Student: The target is a fibronectin type-III domain-containing protein from Gammaproteobacteria, with this sequence: MEGPPLLSIIAGTTYGFDVSWTTGDDSNPYVKLFGCTAVFVIRSINGEVLVRGTTESGHITIIEHQQQSDALDIKVTHDQTQDHQPRAWENASYEVRVTFPSGDPYSILRGPAVLIKGAVDD

The starting binder is a nanobody: EVQLLESGGGEVQPGGSLRLSCAASGFSVSFSVLSWYRQAPGKQREWVSTIWWDDDTDYAESVKGRFTISRDNAKNTLYLQMSSLRAEDTAVYYCAKMDITQRGNRITLRDYWGQGTLVTVKP

Co-folded model of the target and the binder:
């Protein structure tokens, strides 16, 4: 359970993941994301942006709930990785960041990302 | 079994310094994602700083350059070094562990909180 979640993306396929919170309890209210924006980035070890998705681009959807915390649905579309090589993703990492209406950004998740060559092209 | 116990709070003059400690038990601070939050009277809880599994750090703009988050893996303890304190830094400070669970393409976040330690910066 310890350590960052790994994203394993097959090149040229649509990859989706969601980020949600365990239900708020006691004095901790549900996480609400109304009015927020979000950014997802995968970077190479050299800082090059390999994948970028945002709420504005449609790659991230905020999922609002009434009786539980809101969630983020994040997609990496096939076109964003189809021409990428696994070697370019050596030691690649991702970050998810939410910006609240006040303008203050908050990093909610980071971890490693790997690109896998799909079996179809073997 | 996750337990977090903050200490080191107190009263301080403007411009002063304090170091907060958060003793962890039930897990190792090594490779954990750990944060400090604060809550001033009558206000919502506010994020202050995070240290990630690889020791990379992030800070809220309001504390950047004045606060430093760190951990001591041998003592299983998280720290927040605060300097150049201002009246608006008055708050109860909480340490938190962000527990991250991955099941396939679903990532679930849960924070565990300490009881808090009060920092008061005198006017």
């Amino acid at each position: 359970m310890e350590g960052p979640p790994l994203l394993s993306i097959i090149a040229g396929t649509t990859y989706g993941f969601d980020v949600s919170w365990t239900t708020g309890d006691d004095s901790n209210p549900y996480v609400k994301l109304f009015g927020c924006t979000a950014v997802f980035v995968i970077r190479s070890i050299n800082g090059e942006v390999l994948v970028r998705g945002t709420t504005e681009s449609g790659h991230i959807t905020i999922i609002e709930h009434q009786q539980q915390s809101d969630a983020l649905d994040i997609k990496v579309t096939h076109d964003q990785t189809q021409d990428h090589q696994p070697r370019a993703w050596e030691n690649a990492s991702y970050e998810v960041r939410v910006t609240f209406p006040s303008g203050d950004p908050y990093s909610i998740l980071r971890g490693p990302a790997v690109l896998i060559k799909g079996a179809v092209d073997d | 079994e996750v337990q977090l116990l903050e200490s080191g709070g107190g009263e301080v003059q403007p411009g002063g310094s304090l170091r907060l400690s958060c003793a962890a038990s039930g897990f190792s601070v090594s490779f954990s994602v750990l944060s400090w939050y604060r809550q001033a009277p009558g206000k919502q809880r506010e994020w202050v700083s995070t240290i990630w599994w690889d020791d990379d750090t992030d800070y809220a703009e309001s504390v950047k350059g004045r606060f430093t988050i760190s951990r001591d893996n041998a003592k299983n303890t998280l720290y927040l070094q605060m300097s150049s304190l201002r009246a608006e830094d008055t708050a109860v400070y909480y340490c938190a562990k962000m527990d991250i669970t991955q099941r396939g393409n679903r990532i679930t976040l849960r924070d565990y909180w300490g009881q808090g330690t009060l920092v008061t910066v005198k006017p």

Where do they meet?

Tutor: Mostly along the target's strands. The binder's CDR3 pairs backbone to backbone with target D18, S20 and T22, like an added strand, while CDR2 lies against target P4 and S107 to G111. Numbering is sequential along each chain and follows no antibody scheme. Nothing here is measured; all structures and effects on binding are computed. Each design edits the best binder so far, the parent sequence.

Student: Is T101→L/N105→S/I107→S a tighter or a looser binder than the parent sequence?

Tutor: Far looser, the model predicts. In the parent, binder I107 rests on target P5, F17 and L109, binder N105 hydrogen-bonds to the target's G16 backbone, and binder T101 has no lasting contact. The variant cannot be placed reliably, so its contacts are unknown, but a small, polar serine at 107 probably leaves that hydrophobic patch uncovered.

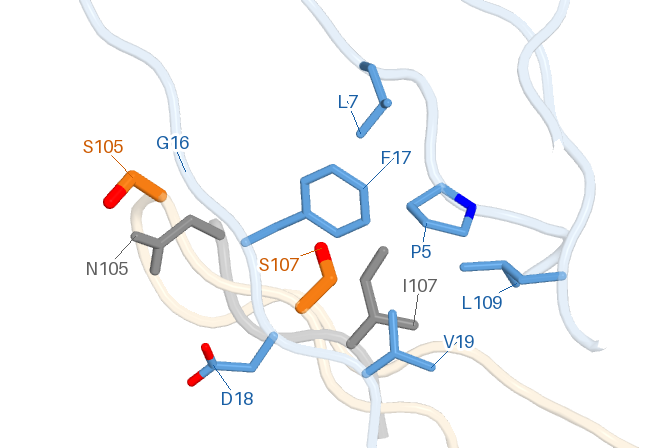
Binder edits I107→S/N105→S near target P5, G16, F17 and L109, with old side chains gray, new ones orange and target residues blue. These views use one predicted model apiece and draw its polar contacts as dashes; the text goes by what most predictions agree on, which may be fewer bonds.

Student: How does N105→I/L109→Y/R110→Q change affinity?

Tutor: It is predicted to lower it sharply, leaving no dependable pose. Binder L109 normally sits against target V19 and W21, and binder R110 against target T22. Tyrosine may be too bulky for the leucine's place, and isoleucine at 105 has no side-chain amide to offer target G16.

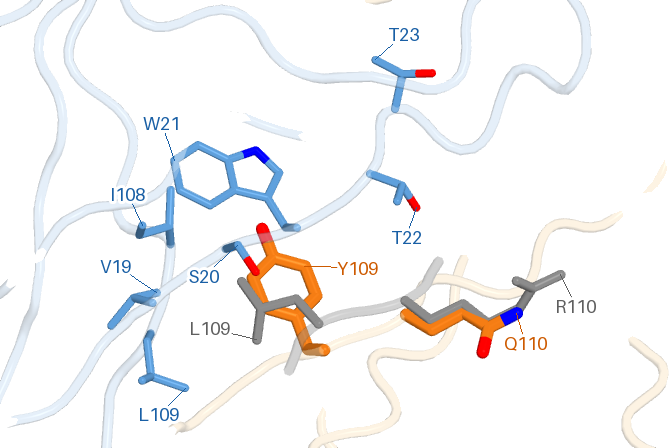
Binder edits L109→Y/R110→Q near target V19, W21 and T22.

Student: Tell me plainly whether S32→Y/W53→I/Q102→G helps or harms binding.

Tutor: It harms predicted binding badly. In the parent, binder S32 grazes target E2, binder W53 covers target P4, R110 and G111, and binder Q102 touches target P5 and hydrogen-bonds to the target's L6 backbone. Glycine removes that last side chain and may loosen the loop, though the new arrangement is uncertain.

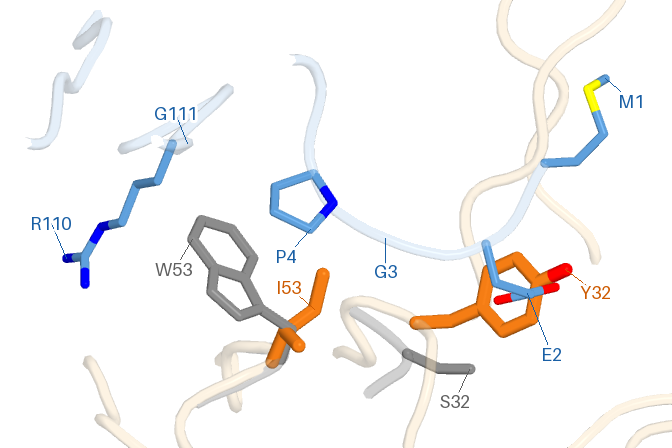
Binder edits W53→I/S32→Y, laid onto the parent's pose, near target E2, P4 and R110.

Student: Rate S32→R/K97→Q/R106→K as a modification.

Tutor: Harmful, by the prediction. Binder K106 forms a salt bridge with target D18, where arginine only packed. However, binder Q97 gives up a salt bridge to target E2, and binder R32 finds no steady partner. Binder W52 also leaves target S107, and binder N105 loses its bond to target G16. These losses seem to outweigh the new bridge.

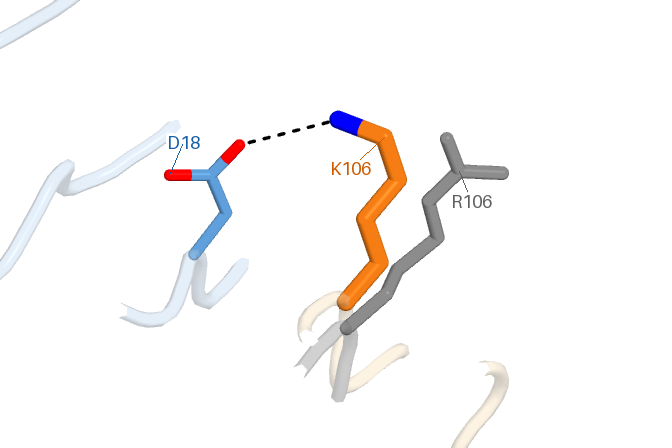
Binder edit R106→K beside target D18.

Student: Is the Q102→Y/L109→Y/R110→V version a better binder than the parent sequence?

Tutor: No, it is modelled as a much poorer one, with no settled position. The original residues touch target P5, W21 and T22 respectively, so both ends of the paired stretch change. Crowding by tyrosine at binder 109 is again plausible.

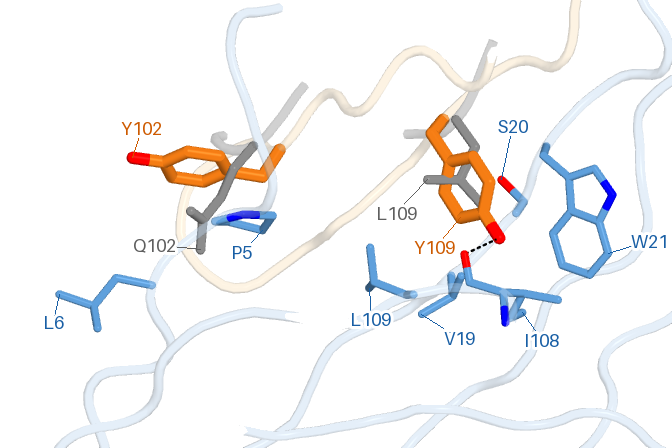
Binder edits L109→Y/Q102→Y near target P5, L6, V19 and W21.

Student: Label D58→Q/R106→V/L109→Q as gain, loss or neutral.

Tutor: A large predicted loss. Binder D58 gives up the charge that pairs with target R110, although that charge also lies near the like-charged target E95. Binder R106 no longer offers a long side chain to target D18. Without a trustworthy structure, I can only infer that polar glutamine at binder 109 suits target V19 and W21 poorly.

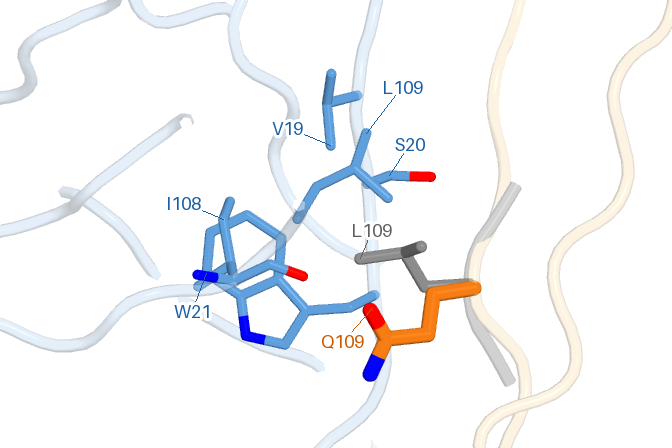
Binder edit L109→Q near target V19, W21 and I108.

Student: Does I100→L/N105→M/L109→Y bind more tightly or more loosely?

Tutor: Much more loosely, as computed, and its placement is unclear. Binder I100 lies on target P5 and L109 in the parent. Leucine keeps the hydrophobicity but moves the branch point. With the amide at binder 105 gone and tyrosine at 109, any of the three could be responsible.

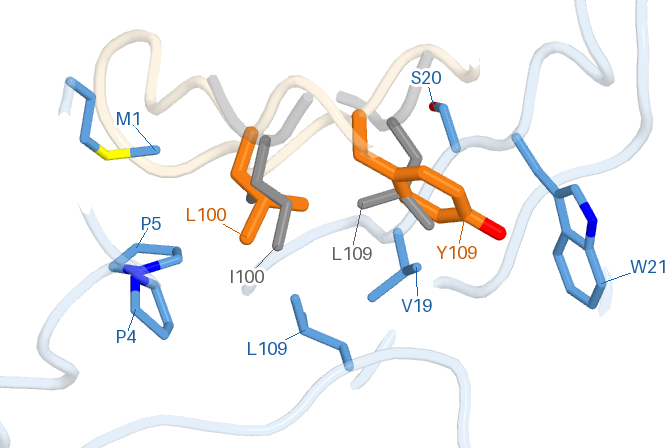
Binder edits L109→Y/I100→L near target P5, V19, W21 and L109.

Student: What does K97→R/I107→R/L109→S do to affinity?

Tutor: It is expected to lower it greatly, and no convincing complex emerges. Binder 97 keeps the positive charge that pairs with target E2. The likelier trouble is at binder 107 and 109, where charged and polar side chains replace those covering target F17, V19 and W21.

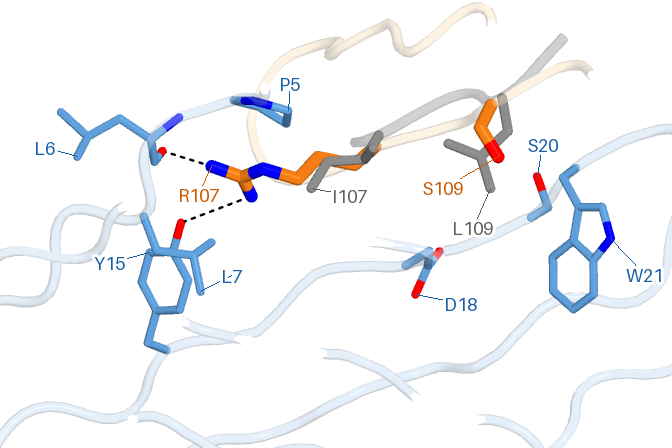
Binder edits I107→R/L109→S near target P5, D18, S20 and W21.

Student: Does F31→L/W53→M/R106→M help or harm?

Tutor: It harms modelled binding severely. Binder F31 has no stable contact to lose, while the methionines replace the ring on target P4 and the positive charge beside target D18. The new pose is unresolved, and the old contacts do not single out a cause.

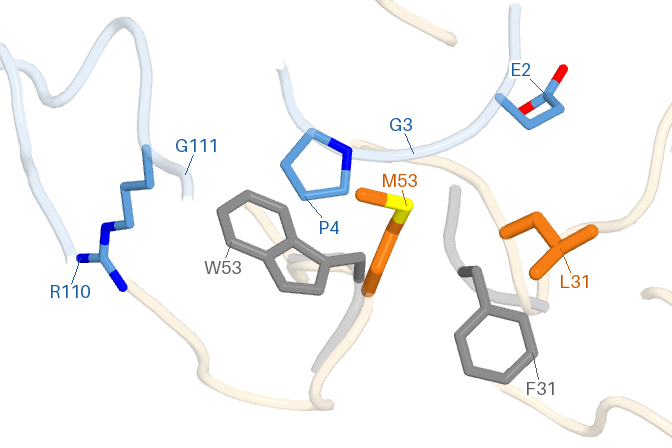
Binder edits W53→M/F31→L, laid onto the parent's pose, near target P4, R110 and G111.

Student: How would you rate F27→P/W53→S/I107→E?

Tutor: Very harmful, according to the model, which finds no reliable fit. Glutamate at binder 107 would bring a charge against target P5, F17 and L109, probably at a high cost. Binder 53 also loses its ring, and although binder F27 makes no steady contact, proline could distort CDR1.

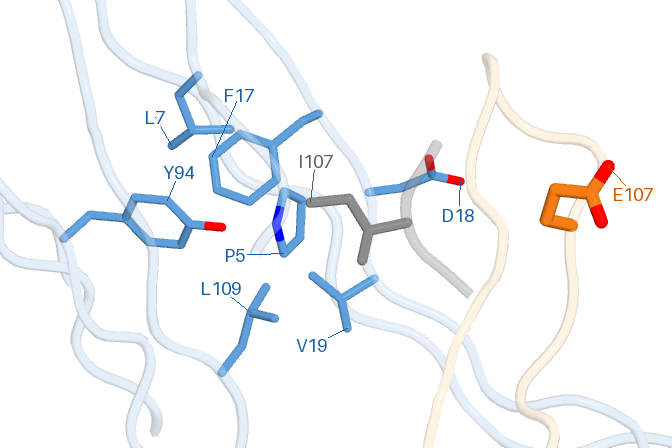
Binder edit I107→E, laid onto the parent's pose, near target P5, F17 and L109.

Student: Is W53→E/N105→S/L109→Y a better binder?

Tutor: No, it is predicted to be far poorer. The edits replace side chains touching target P4, G16 and W21, and the new contacts cannot be read. Every design with tyrosine at binder 109 has fared badly, though always alongside other edits.

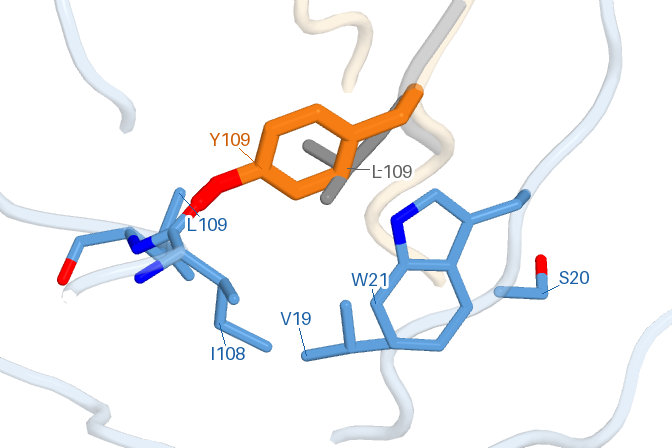
Binder edit L109→Y near target V19, W21 and I108.

Student: Is W52→K/W53→L/D56→W a gain, a loss or neutral?

Tutor: A heavy computed loss, without a clear binding mode. In the parent, binder W52 lies across target S107, L109 and R110, and binder D56 forms a salt bridge with that arginine. Removing the acid and adding lysine nearby may turn attraction into repulsion.

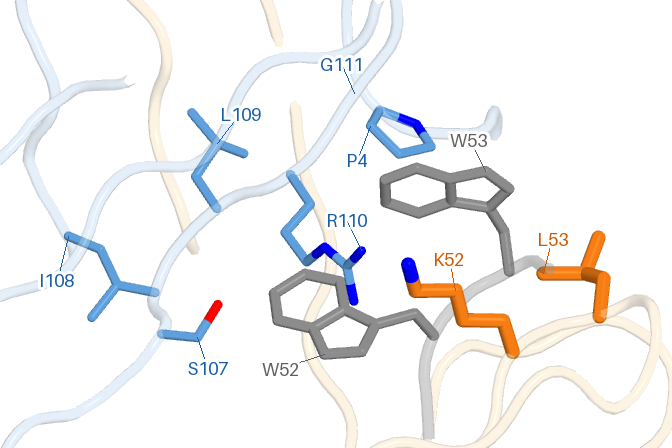
Binder edits W52→K/W53→L near target P4, S107, L109 and R110.

Student: Is I100→L/R106→F/R110→H tighter or looser?

Tutor: Far looser in the prediction, with no firm pose. The original side chains meet target P5, D18 and T22 respectively. Leucine may fit less well, or phenylalanine may be a poor neighbour for the acidic D18, but the effects cannot be separated.

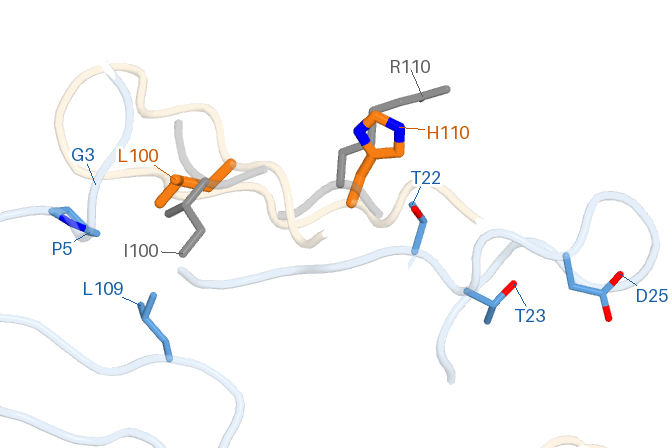
Binder edits I100→L/R110→H near target P5, T22 and L109.

Student: How does W53→E/I100→V/Q102→R change affinity?

Tutor: It is predicted to raise it greatly, and this becomes the parent sequence. Binder R102 keeps glutamine's contacts with target P5 and L6 and adds a hydrogen bond to target Y15, plausibly through its longer reach. Binder V100, β-branched like isoleucine, still covers target P5 and L109. Binder E53 only brushes target P4, so the tryptophan is dispensable here.

The charges rearrange too. Binder D54 replaces D58 in a salt bridge to target R110, while target E2 loses both its bridge to binder K97 and its unfavorable closeness to binder D99. No single edit can take the credit.

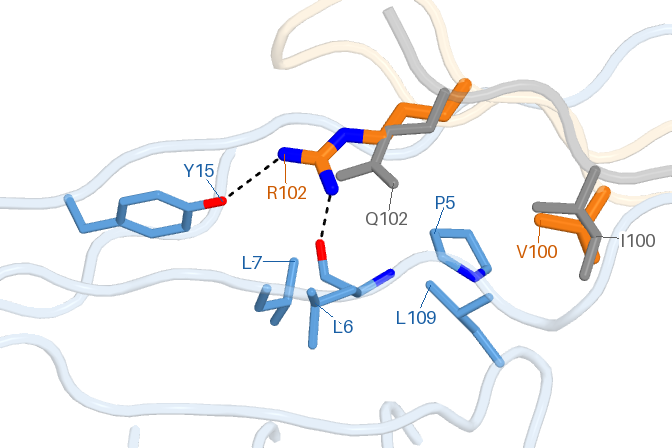
Binder edits Q102→R/I100→V near target P5, L6, Y15 and L109.

Student: Does T101→S/L109→E/D111→E help or harm that parent?

Tutor: It does great harm to expected binding, and the pose becomes uncertain. In the parent, binder T101 skims target E2, binder L109 nestles against target V19, W21 and I108, and binder D111 pairs its backbone with target T22 and G24. Two edits are conservative, so I suspect the charge at 109.

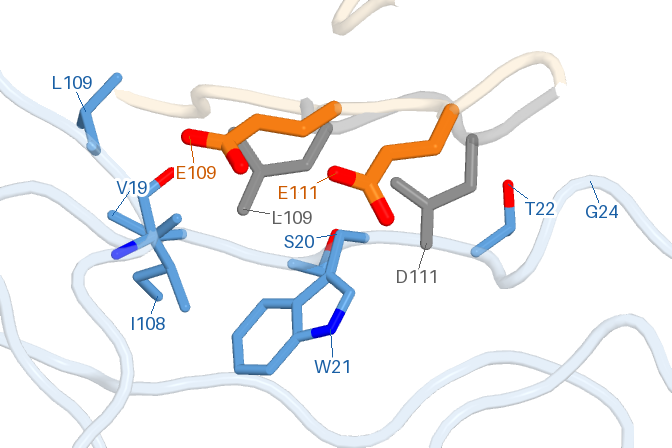
Binder edits L109→E/D111→E near target V19, W21, T22 and G24.

Student: Rate M98→T/T108→S/R110→L.

Tutor: Beneficial, as modelled, and all three carry into the parent sequence. Binder S108 hydrogen-bonds to target S20, where threonine leaned on target T22. Binder L110 lies against target T22 and T23, giving up arginine's backbone bond to T23 and contact with G24. Binder 98 loses a faint touch on target I108. Nearby, binder D111 gains a hydrogen bond to target W21 and binder W113 meets target T23, suggesting that this end of the loop seats better.

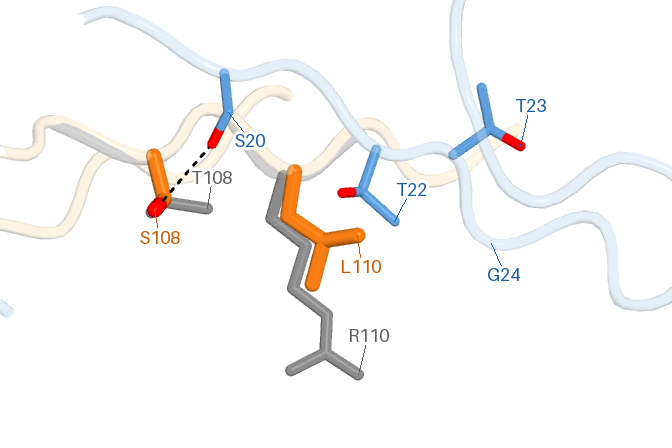
Binder edits R110→L/T108→S near target S20, T22 and T23.

Student: Is T101→I/S108→N/D111→P a better binder than that?

Tutor: No, they are predicted to be on par, so the parent sequence stays. Binder 101 has no steady contact either way, and binder N108 loses the bond to target S20. Binder P111 trades bonds with target W21, T22 and G24 for a backbone bond to target N28. Binder W113 also bonds to N28, leaving target T23. The exchanges apparently balance.

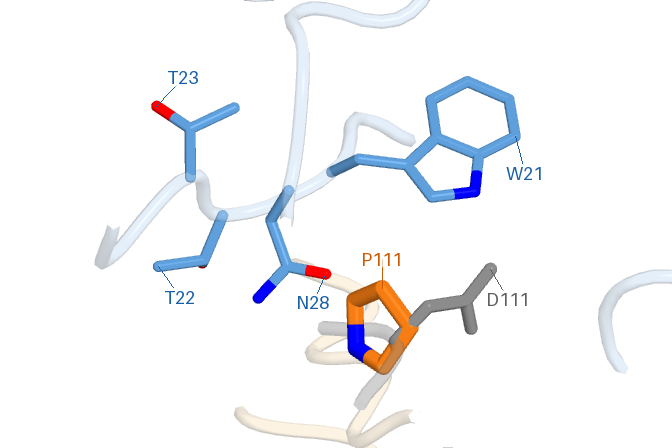
Binder edit D111→P near target W21, T22, T23 and N28.

Student: Label W52→Y/S108→Y/L109→M as gain, loss or neutral.

Tutor: A large predicted loss, with no credible placement. Binder 52 offers a smaller ring to target S107, L109 and R110, a bulky tyrosine replaces the serine bonded to target S20, and methionine replaces the branched leucine on target V19 and W21. Shape may matter as much as hydrophobicity.

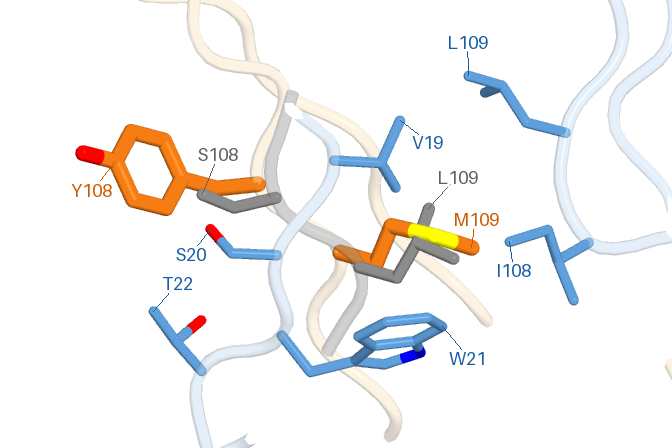
Binder edits L109→M/S108→Y near target V19, S20, W21 and I108.

Student: Which design is best overall?

Tutor: The one combining W53→E/I100→V/Q102→R with M98→T/T108→S/R110→L. It has a confidently modelled interface and is predicted to bind far better than the start: EVQLLESGGGEVQPGGSLRLSCAASGFSVSFSVLSWYRQAPGKQREWVSTIWEDDDTDYAESVKGRFTISRDNAKNTLYLQMSSLRAEDTAVYYCAKTDVTRRGNRISLLDYWGQGTLVTVKP

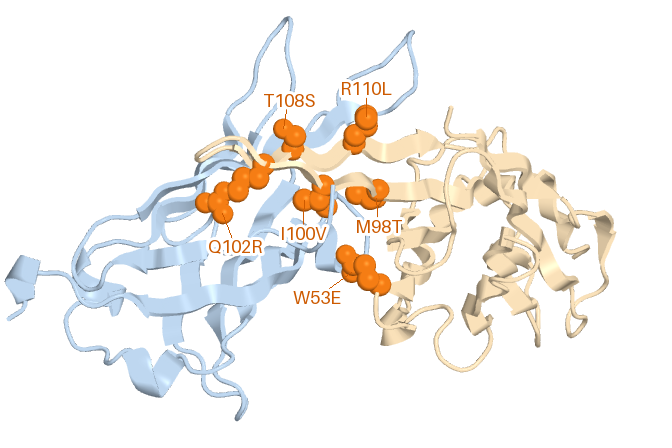
The whole final complex, with the target pale blue, the binder pale orange and side chains that differ from the start as orange spheres.

Student: What does this target want from a binder?

Tutor: The predictions favor a CDR3 that pairs with the target's backbone from D18 to G24, with branched hydrophobic side chains at binder 107 and 109 covering target P5, F17, V19 and W21. Around that core, they favor a β-branched residue at binder 100, a long hydrogen-bond donor at 102, asparagine at 105, a positive charge at 106, a small polar residue at 108 and leucine at 110. In CDR2, they favor keeping binder W52 and the acidic D56 against target R110, while binder framework residues Y37 and W47 rest on target Y106.

Avoid polar or charged side chains at binder 107 and 109, tyrosine at 109, and a positive charge at 52. Because the edits always come in groups, each of these preferences remains an inference.